# Reshaping a nanobody against an XRE family regulator

The target was an XRE family transcriptional regulator from the Terrabacteria group, possibly a single domain of the protein. Its site comprised the helix running through R16 to R19, the following A20 to S22 loop, and neighboring surface at I29 and A58 to G60.

Target sequence: MVGDVEVDGERLRRLRRERALSQQGLKRIAGVAQSTISELESGKRSAKLRTVRILAEALGVEPKELMKQTRARSSQASRRGTAAEG

Starting nanobody: QVQLVESGGGSVQAGGSLRLSCAASGVKGPIASYGWFRQAPGKQREFVAAINVDTSIAYYADSVKGRFTITRDNAKNTMYLQMDSLKPEDTAVYYCNAIGYGSSHRLYEYWGQGTQVTVSS

Here is the predicted structure of the unmutated complex.
Amino acid sequence: MVGDVEVDGERLRRLRRERALSQQGLKRIAGVAQSTISELESGKRSAKLRTVRILAEALGVEPKELMKQTRARSSQASRRGTAAEG
Amino acid sequence: QVQLVESGGGSVQAGGSLRLSCAASGVKGPIASYGWFRQAPGKQREFVAAINVDTSIAYYADSVKGRFTITRDNAKNTMYLQMDSLKPEDTAVYYCNAIGYGSSHRLYEYWGQGTQVTVSS
Repeated sequence: MVGDVEVDGERLRRLRRERALSQQGLKRIAGVAQSTISELESGKRSAKLRTVRILAEALGVEPKELMKQTRARSSQASRRGTAAEG
Repeated sequence: QVQLVESGGGSVQAGGSLRLSCAASGVKGPIASYGWFRQAPGKQREFVAAINVDTSIAYYADSVKGRFTITRDNAKNTMYLQMDSLKPEDTAVYYCNAIGYGSSHRLYEYWGQGTQVTVSS
């Protein structure tokens, strides 16, 4: 469970296709099973963070580009006292 | 080492056509794909087209689909981008790229130096 992340499957598929790679082609580079790539692209599973990093390196992108974005509304960055946080 | 050399850039009026070429030399390992990217001044580089070496299946950005065609000449290690119905928005430096298989977990990316395409209205 530690390190499981939700993958942006459509973005993974787009980045792979922009490099004209099949799922098997990406498997050959990344060492990630083709069934795992297929399931990630279709949104049927999450991945360990290590798996996301491997795929990102193979595709030449930052790992966060493969992750689903939550709505980016981190409330303010401050907290009172000795540490400010928002 | 792999070198990619683009040619065929230039200036044309809107509605015109250009054909870019990318010649690869020094290829010693398997190449997975060839592609074209472009960068207009002040903008991020963007994907245009790519072709898989083994399957010849091509992929295109939506902005160029139906107007641009990527092809490969197997005998010459040369890849082409036929650009028809050019628009001023297509003005950019066009870069050829190639994706090679690396050892573990990494693609090798090779890039050309770019060729300027200018489309005037």

Residues are numbered sequentially along each chain, not by an antibody scheme. All structures and effects here came from computer prediction, not from measurement. Swaps are always in the binder, and the starting nanobody served as the first lead.

Mutant 1. S33R/N52F replaced two residues that hydrogen-bonded to the target's backbone, S33 in CDR1 to R19 and N52 in CDR2 to A20. Modeling suggested that the binder lost much of its affinity. No reliable pose emerged, perhaps because bulky side chains could not make these close-range bonds.

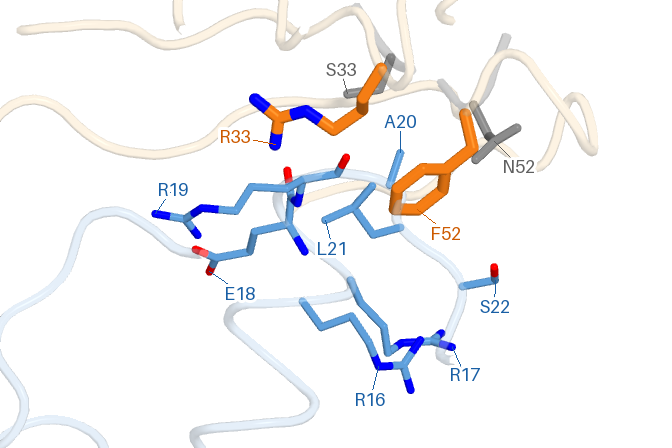
N52F and S33R overlaid on the earlier pose near target R19 and A20, with old side chains gray, new ones orange and target residues blue. In every panel, a dashed line is a polar contact in that particular model; some don't hold up in repeat predictions, and the text doesn't count them.

Mutant 2. S33F/E109L changed the serine bonded to target R19 and a CDR3 glutamate that grazed target R19 and L59. The complex was predicted to form far less readily, and its geometry was uncertain. Phenylalanine lacks serine's hydroxyl, a plausible cause, though the lost negative charge near R19 may also have mattered.

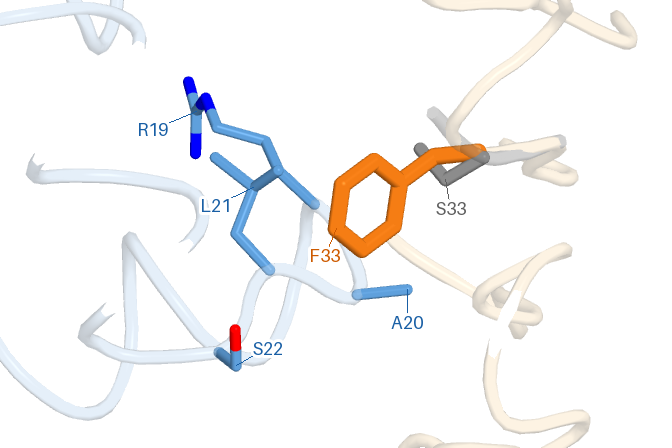
S33F overlaid on the earlier pose beside target R19 to S22.

Mutant 3. R106Q/L107W altered CDR3, where R106 formed a salt bridge with target E57 and L107 lay against target I29 and A58. The pair hardly moved predicted binding and was not kept. In a shifted pose, W107 covered the same residues, Q106 had no lasting contact, and binder H105 lost its hydrogen bonds. Binder S33 gained packing on target A20, which may have helped compensate.

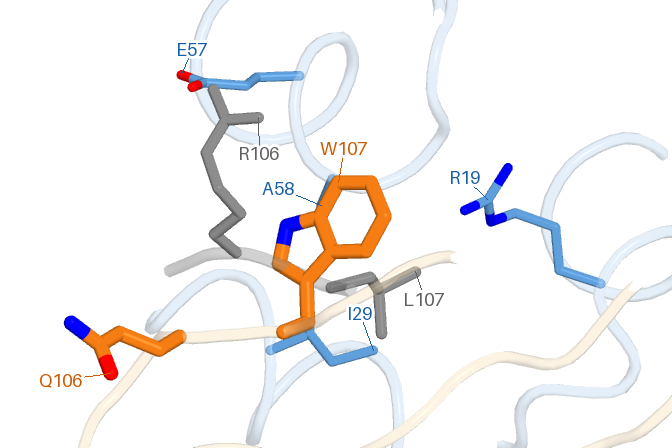
L107W and R106Q near target I29, E57 and A58, with the old binder overlaid on the new pose.

Mutant 4. In A50F/Y59W/S104F/R106F, the old A50 brushed target E18 and A20, Y59 rested on R17 and A20, S104 skimmed I29, and R106 paired with E57. Computed binding deteriorated sharply versus the current lead. Without a dependable pose, crowding by the new aromatic rings was only a guess.

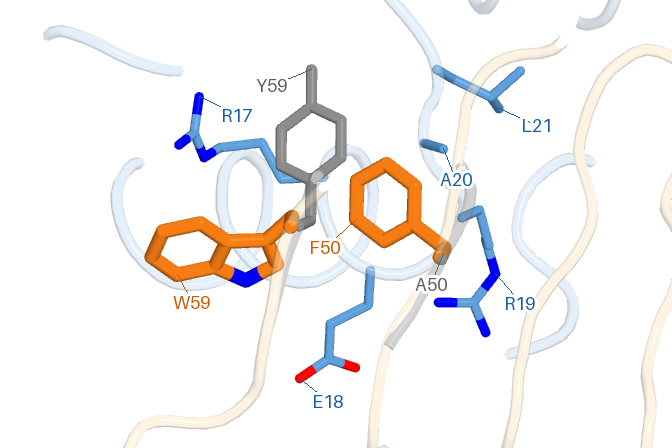
Y59W and A50F overlaid on the earlier pose along target R17 to L21.

Mutant 5. Y101M/R106K replaced the CDR3 tyrosine lying on target R28 and I29, along with the arginine paired with E57. Modeling suggested that the binder lost affinity, and it could not be placed with confidence. Lysine preserved the positive charge, so charge alone apparently could not sustain the interface.

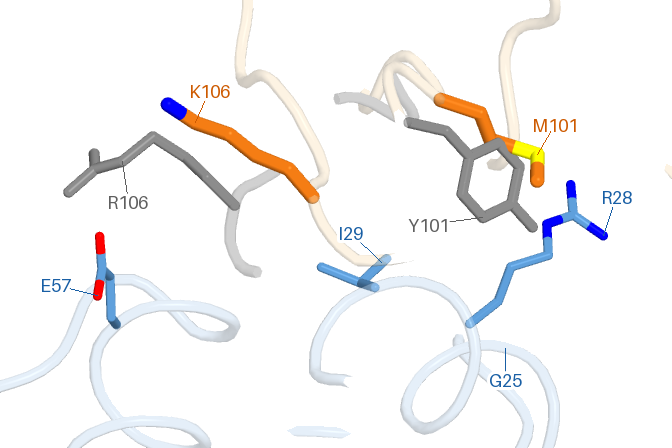
Y101M and R106K overlaid on the earlier pose near target R28, I29 and E57.

Mutant 6. N52R/Y101V/R106Y/L107E changed the residues touching target A20, R28 and I29, E57, and I29 and A58, respectively. The modeled complex formed about as readily, and the current lead stayed. The pose, however, was different: E107 made salt bridges with target R16 and R17 and leaned on S22, while the other new residues had no stable contacts. An acid suited those arginines, but this said little about the original arrangement.

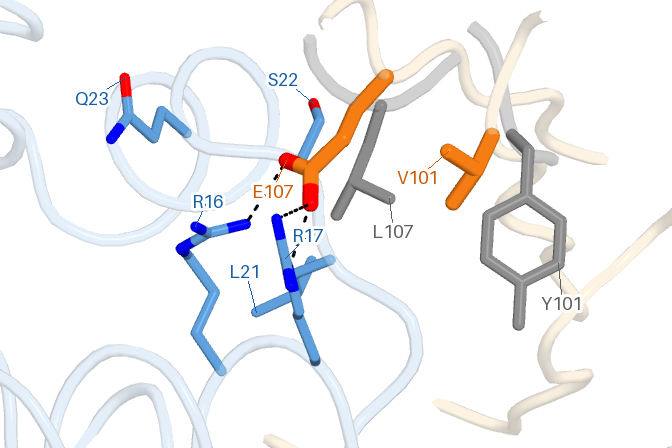
L107E and Y101V with target R16, R17 and S22, the old binder overlaid on the new pose.

Mutant 7. I99H/Y108H swapped two CDR3 residues that had no persistent contact with the target. It improved predicted binding and became the current lead. H99 settled against target R19, while H108 made no lasting contact. As the pose shifted, binder Y59 reached target L21 and L107 reached L59, while Y101 left R28 and H105 lost its hydrogen bonds. A histidine ring can lie along an arginine, which may have helped, though neither swap was tested alone.

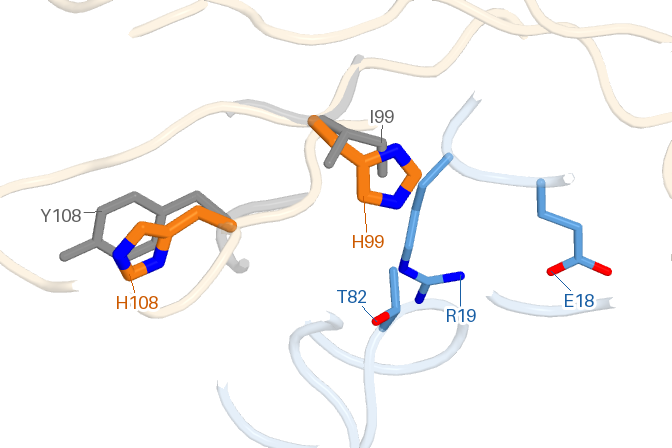
I99H and Y108H with target E18 and R19, the old binder overlaid on the new pose.

Mutant 8. R106K/L107T revisited CDR3, where R106 now lay against target E57 and G60, and L107 against R19, A58 and L59. Computed binding fell steeply, leaving no trustworthy pose. Small, polar threonine may have covered that largely nonpolar patch poorly, but R106K had also been part of mutant 5's decline.

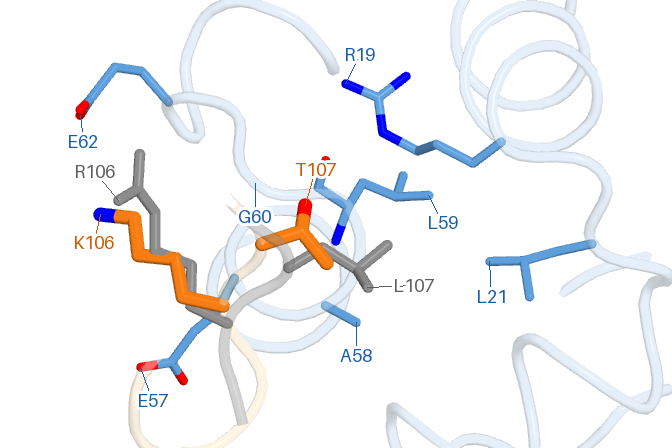
L107T and R106K near target R19 and E57 to G60.

Mutant 9. A50N/I51L changed neighbors in CDR2, with A50 sitting on target A20 and I51 only grazing it. Modeling suggested a large loss of affinity and offered no firm pose. Asparagine may not have fit the alanine's space, or leucine may have disturbed the strand.

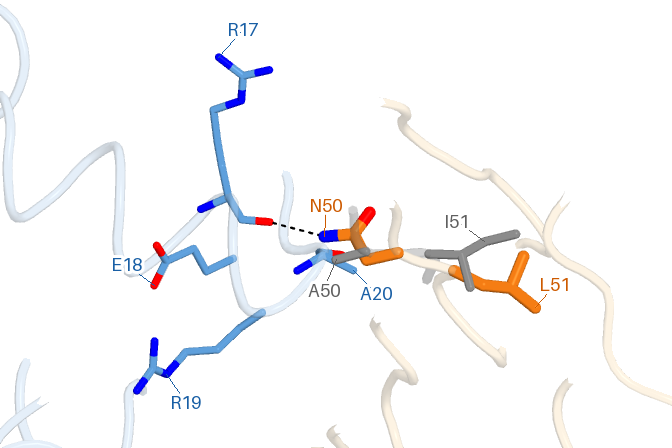
A50N and I51L beside target R17 to A20.

Mutant 10. I51M/H99W replaced the isoleucine at the fringe of target A20 and the histidine resting on R19. The complex was predicted to form much less readily, with no settled arrangement. Tryptophan might have been too large beside R19, though position 51 had changed in the previous setback too.

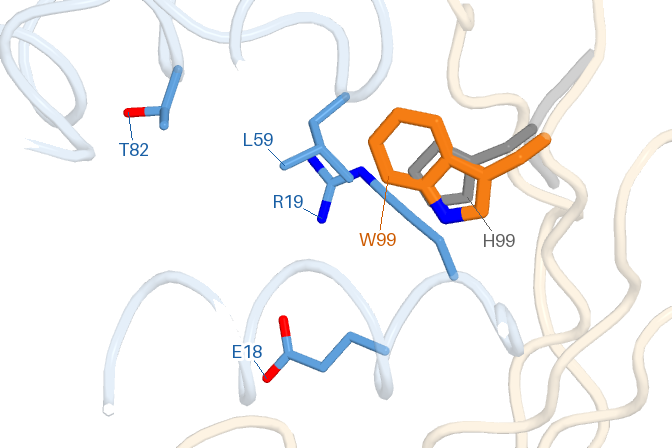
H99W near target E18, R19 and L59.

Mutant 11. Y34M/Y101M exchanged two tyrosines: Y34 in CDR1 had no regular target contact, and Y101 lay on target I29. The pair improved predicted binding and was carried forward. M34 remained off the target and M101 only brushed I29. Binder L107 traded target L59 for I29 and gained a backbone hydrogen bond with A58, while A50 slipped off A20. The benefit may have been indirect, and Y101M's presence in mutant 5 suggested that context mattered.

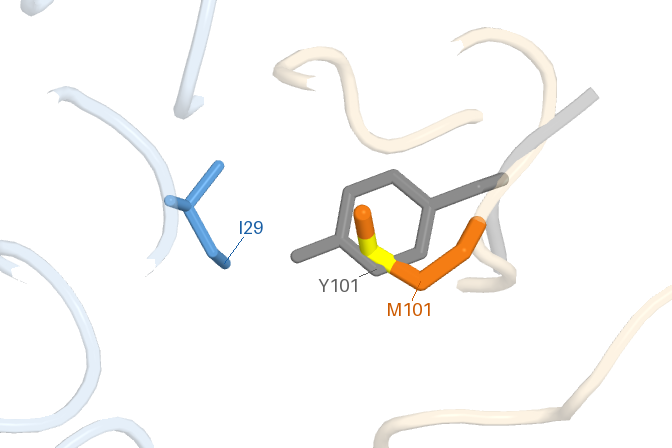
Y101M beside target I29.

Mutant 12. A32L/I57T/M101Y/S103P changed A32 and S103, neither in steady contact, plus I57 and M101, which skimmed target A20 and I29. Computed binding improved over the current lead, and all four swaps were kept. L32 now packed against target L21, while T57 and Y101 touched only lightly and P103 stayed clear. Binder L107 regained target L59 but left R19 and I29, and R106 left E57. The hydrophobic pairing of two leucines was an appealing explanation, though it was never isolated.

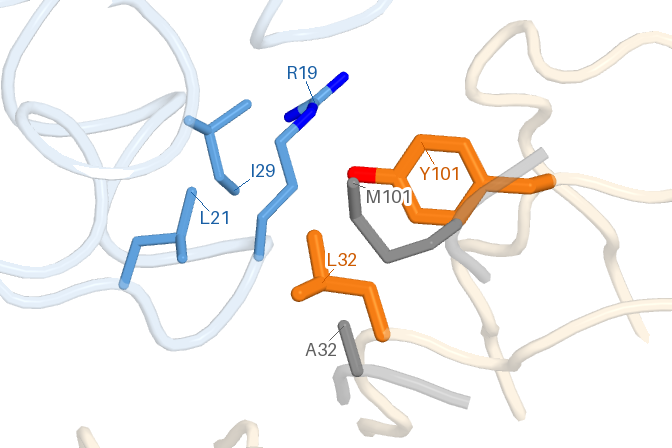
A32L and M101Y near target L21 and I29.

Mutant 13. G29L/N52D/H99I/E109S altered a noncontacting glycine, the asparagine bonded to target A20, and the histidine and glutamate that respectively lay on and grazed R19. Modeling suggested that affinity dropped heavily, and no convincing pose remained. Aspartate cannot normally donate a hydrogen bond as asparagine can, and undoing I99H may have added to the cost.

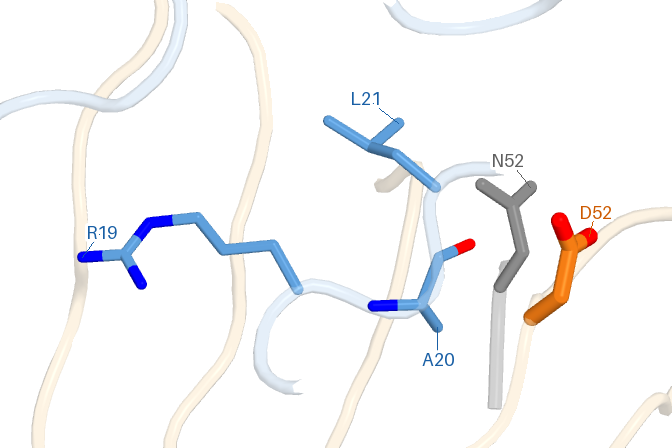
N52D beside target R19, A20 and L21.

Mutant 14. A50L/Y59M/R106H/L107F replaced A50, now against target E18, the disengaged R106, and L107 on L59. It also removed binder Y59, which lay across target R17, A20 and L21 and hydrogen-bonded to the backbone of L21 and S22. The modeled complex formed far less readily and had no clear pose. Methionine offers neither ring nor hydroxyl, making that swap a likely contributor.

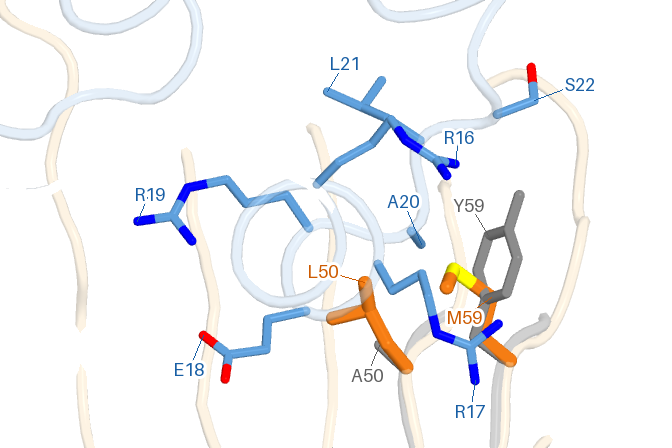
Y59M and A50L overlaid on the earlier pose along target R16 to S22.

Mutant 15. L32T/A50G/N52L/T57S changed the residues packed on target L21 and E18, the one bonded to A20, and one at A20's edge. It badly impaired predicted binding, with the pose left unresolved. Three side chains shrank and leucine could not replace asparagine's hydrogen bond, so several losses may have added up.

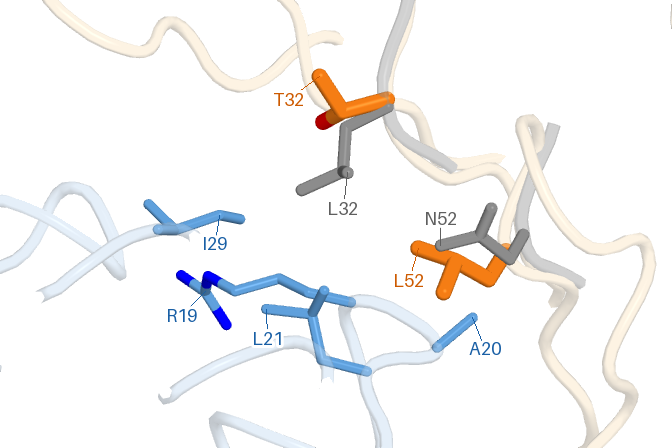
N52L and L32T overlaid on the earlier pose near target A20 and L21.

Mutant 16. D54G/A58T changed two CDR2 residues without sustained target contacts. Computed binding held steady, and the current lead was retained. The replacements also stayed off the target, which probably explained the tolerance.

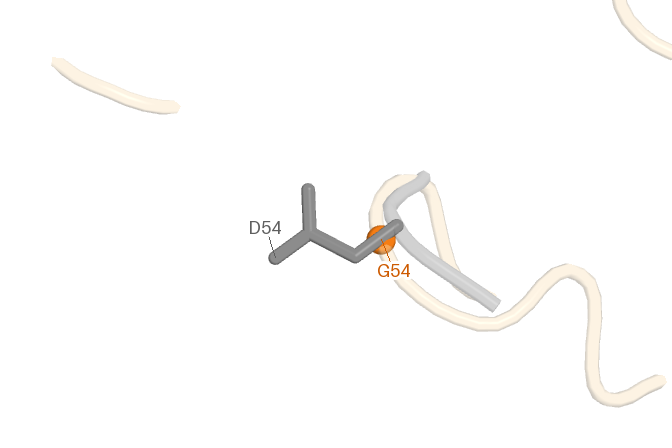
D54G with the old binder overlaid on the new pose and no target residue close enough to draw.

Mutant 17. L32I/A50K/Y59I/Y101L replaced the residues on target L21 and E18, the tyrosine spanning R17 to S22, and the tyrosine brushing I29. Modeling suggested a severe loss of affinity, without a credible pose. Lysine could in principle pair with E18, but it may have lacked room, and isoleucine could not reproduce Y59's hydrogen bonds.

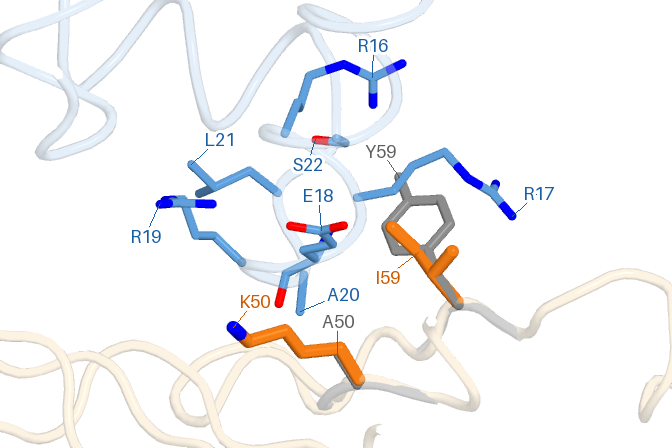
Y59I and A50K overlaid on the earlier pose along target R16 to S22.

The best design overall was mutant 12, carrying A32L/Y34M/I57T/I99H/S103P/Y108H relative to the start. Its interface was modeled with confidence, and its predicted binding was far better than the original's.

Final nanobody: QVQLVESGGGSVQAGGSLRLSCAASGVKGPILSMGWFRQAPGKQREFVAAINVDTSTAYYADSVKGRFTITRDNAKNTMYLQMDSLKPEDTAVYYCNAHGYGPSHRLHEYWGQGTQVTVSS

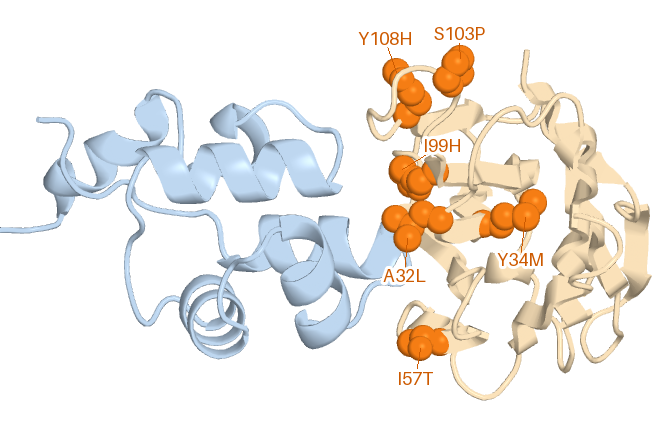
The final complex, with the target pale blue, the binder pale orange and side chains that differ from the start as orange spheres.

The predictions favored a binder fitted closely around target R17 to S22. Small polar S33 and N52 hydrogen-bonded to the backbone of R19 and A20, while binder Y59 supplied both a ring for packing and a hydroxyl for the backbone of L21 and S22. Framework F37 and F47 joined little A50 against target E18, and the backbone of Y60 bonded to R17. Around that center, the models favored histidine at 99 against R19, and hydrophobic leucines at 32 and 107 against target L21 and L59. The early salt bridge to E57 appeared dispensable.

The predictions argued against bulk at binder position 33, replacing A50, I51 or Y59, and giving up N52's hydrogen bond in this pose. Every mutant combined swaps, so these preferences remain inferences, but the favored pattern was to preserve the backbone hydrogen bonds and add modest packing beside them.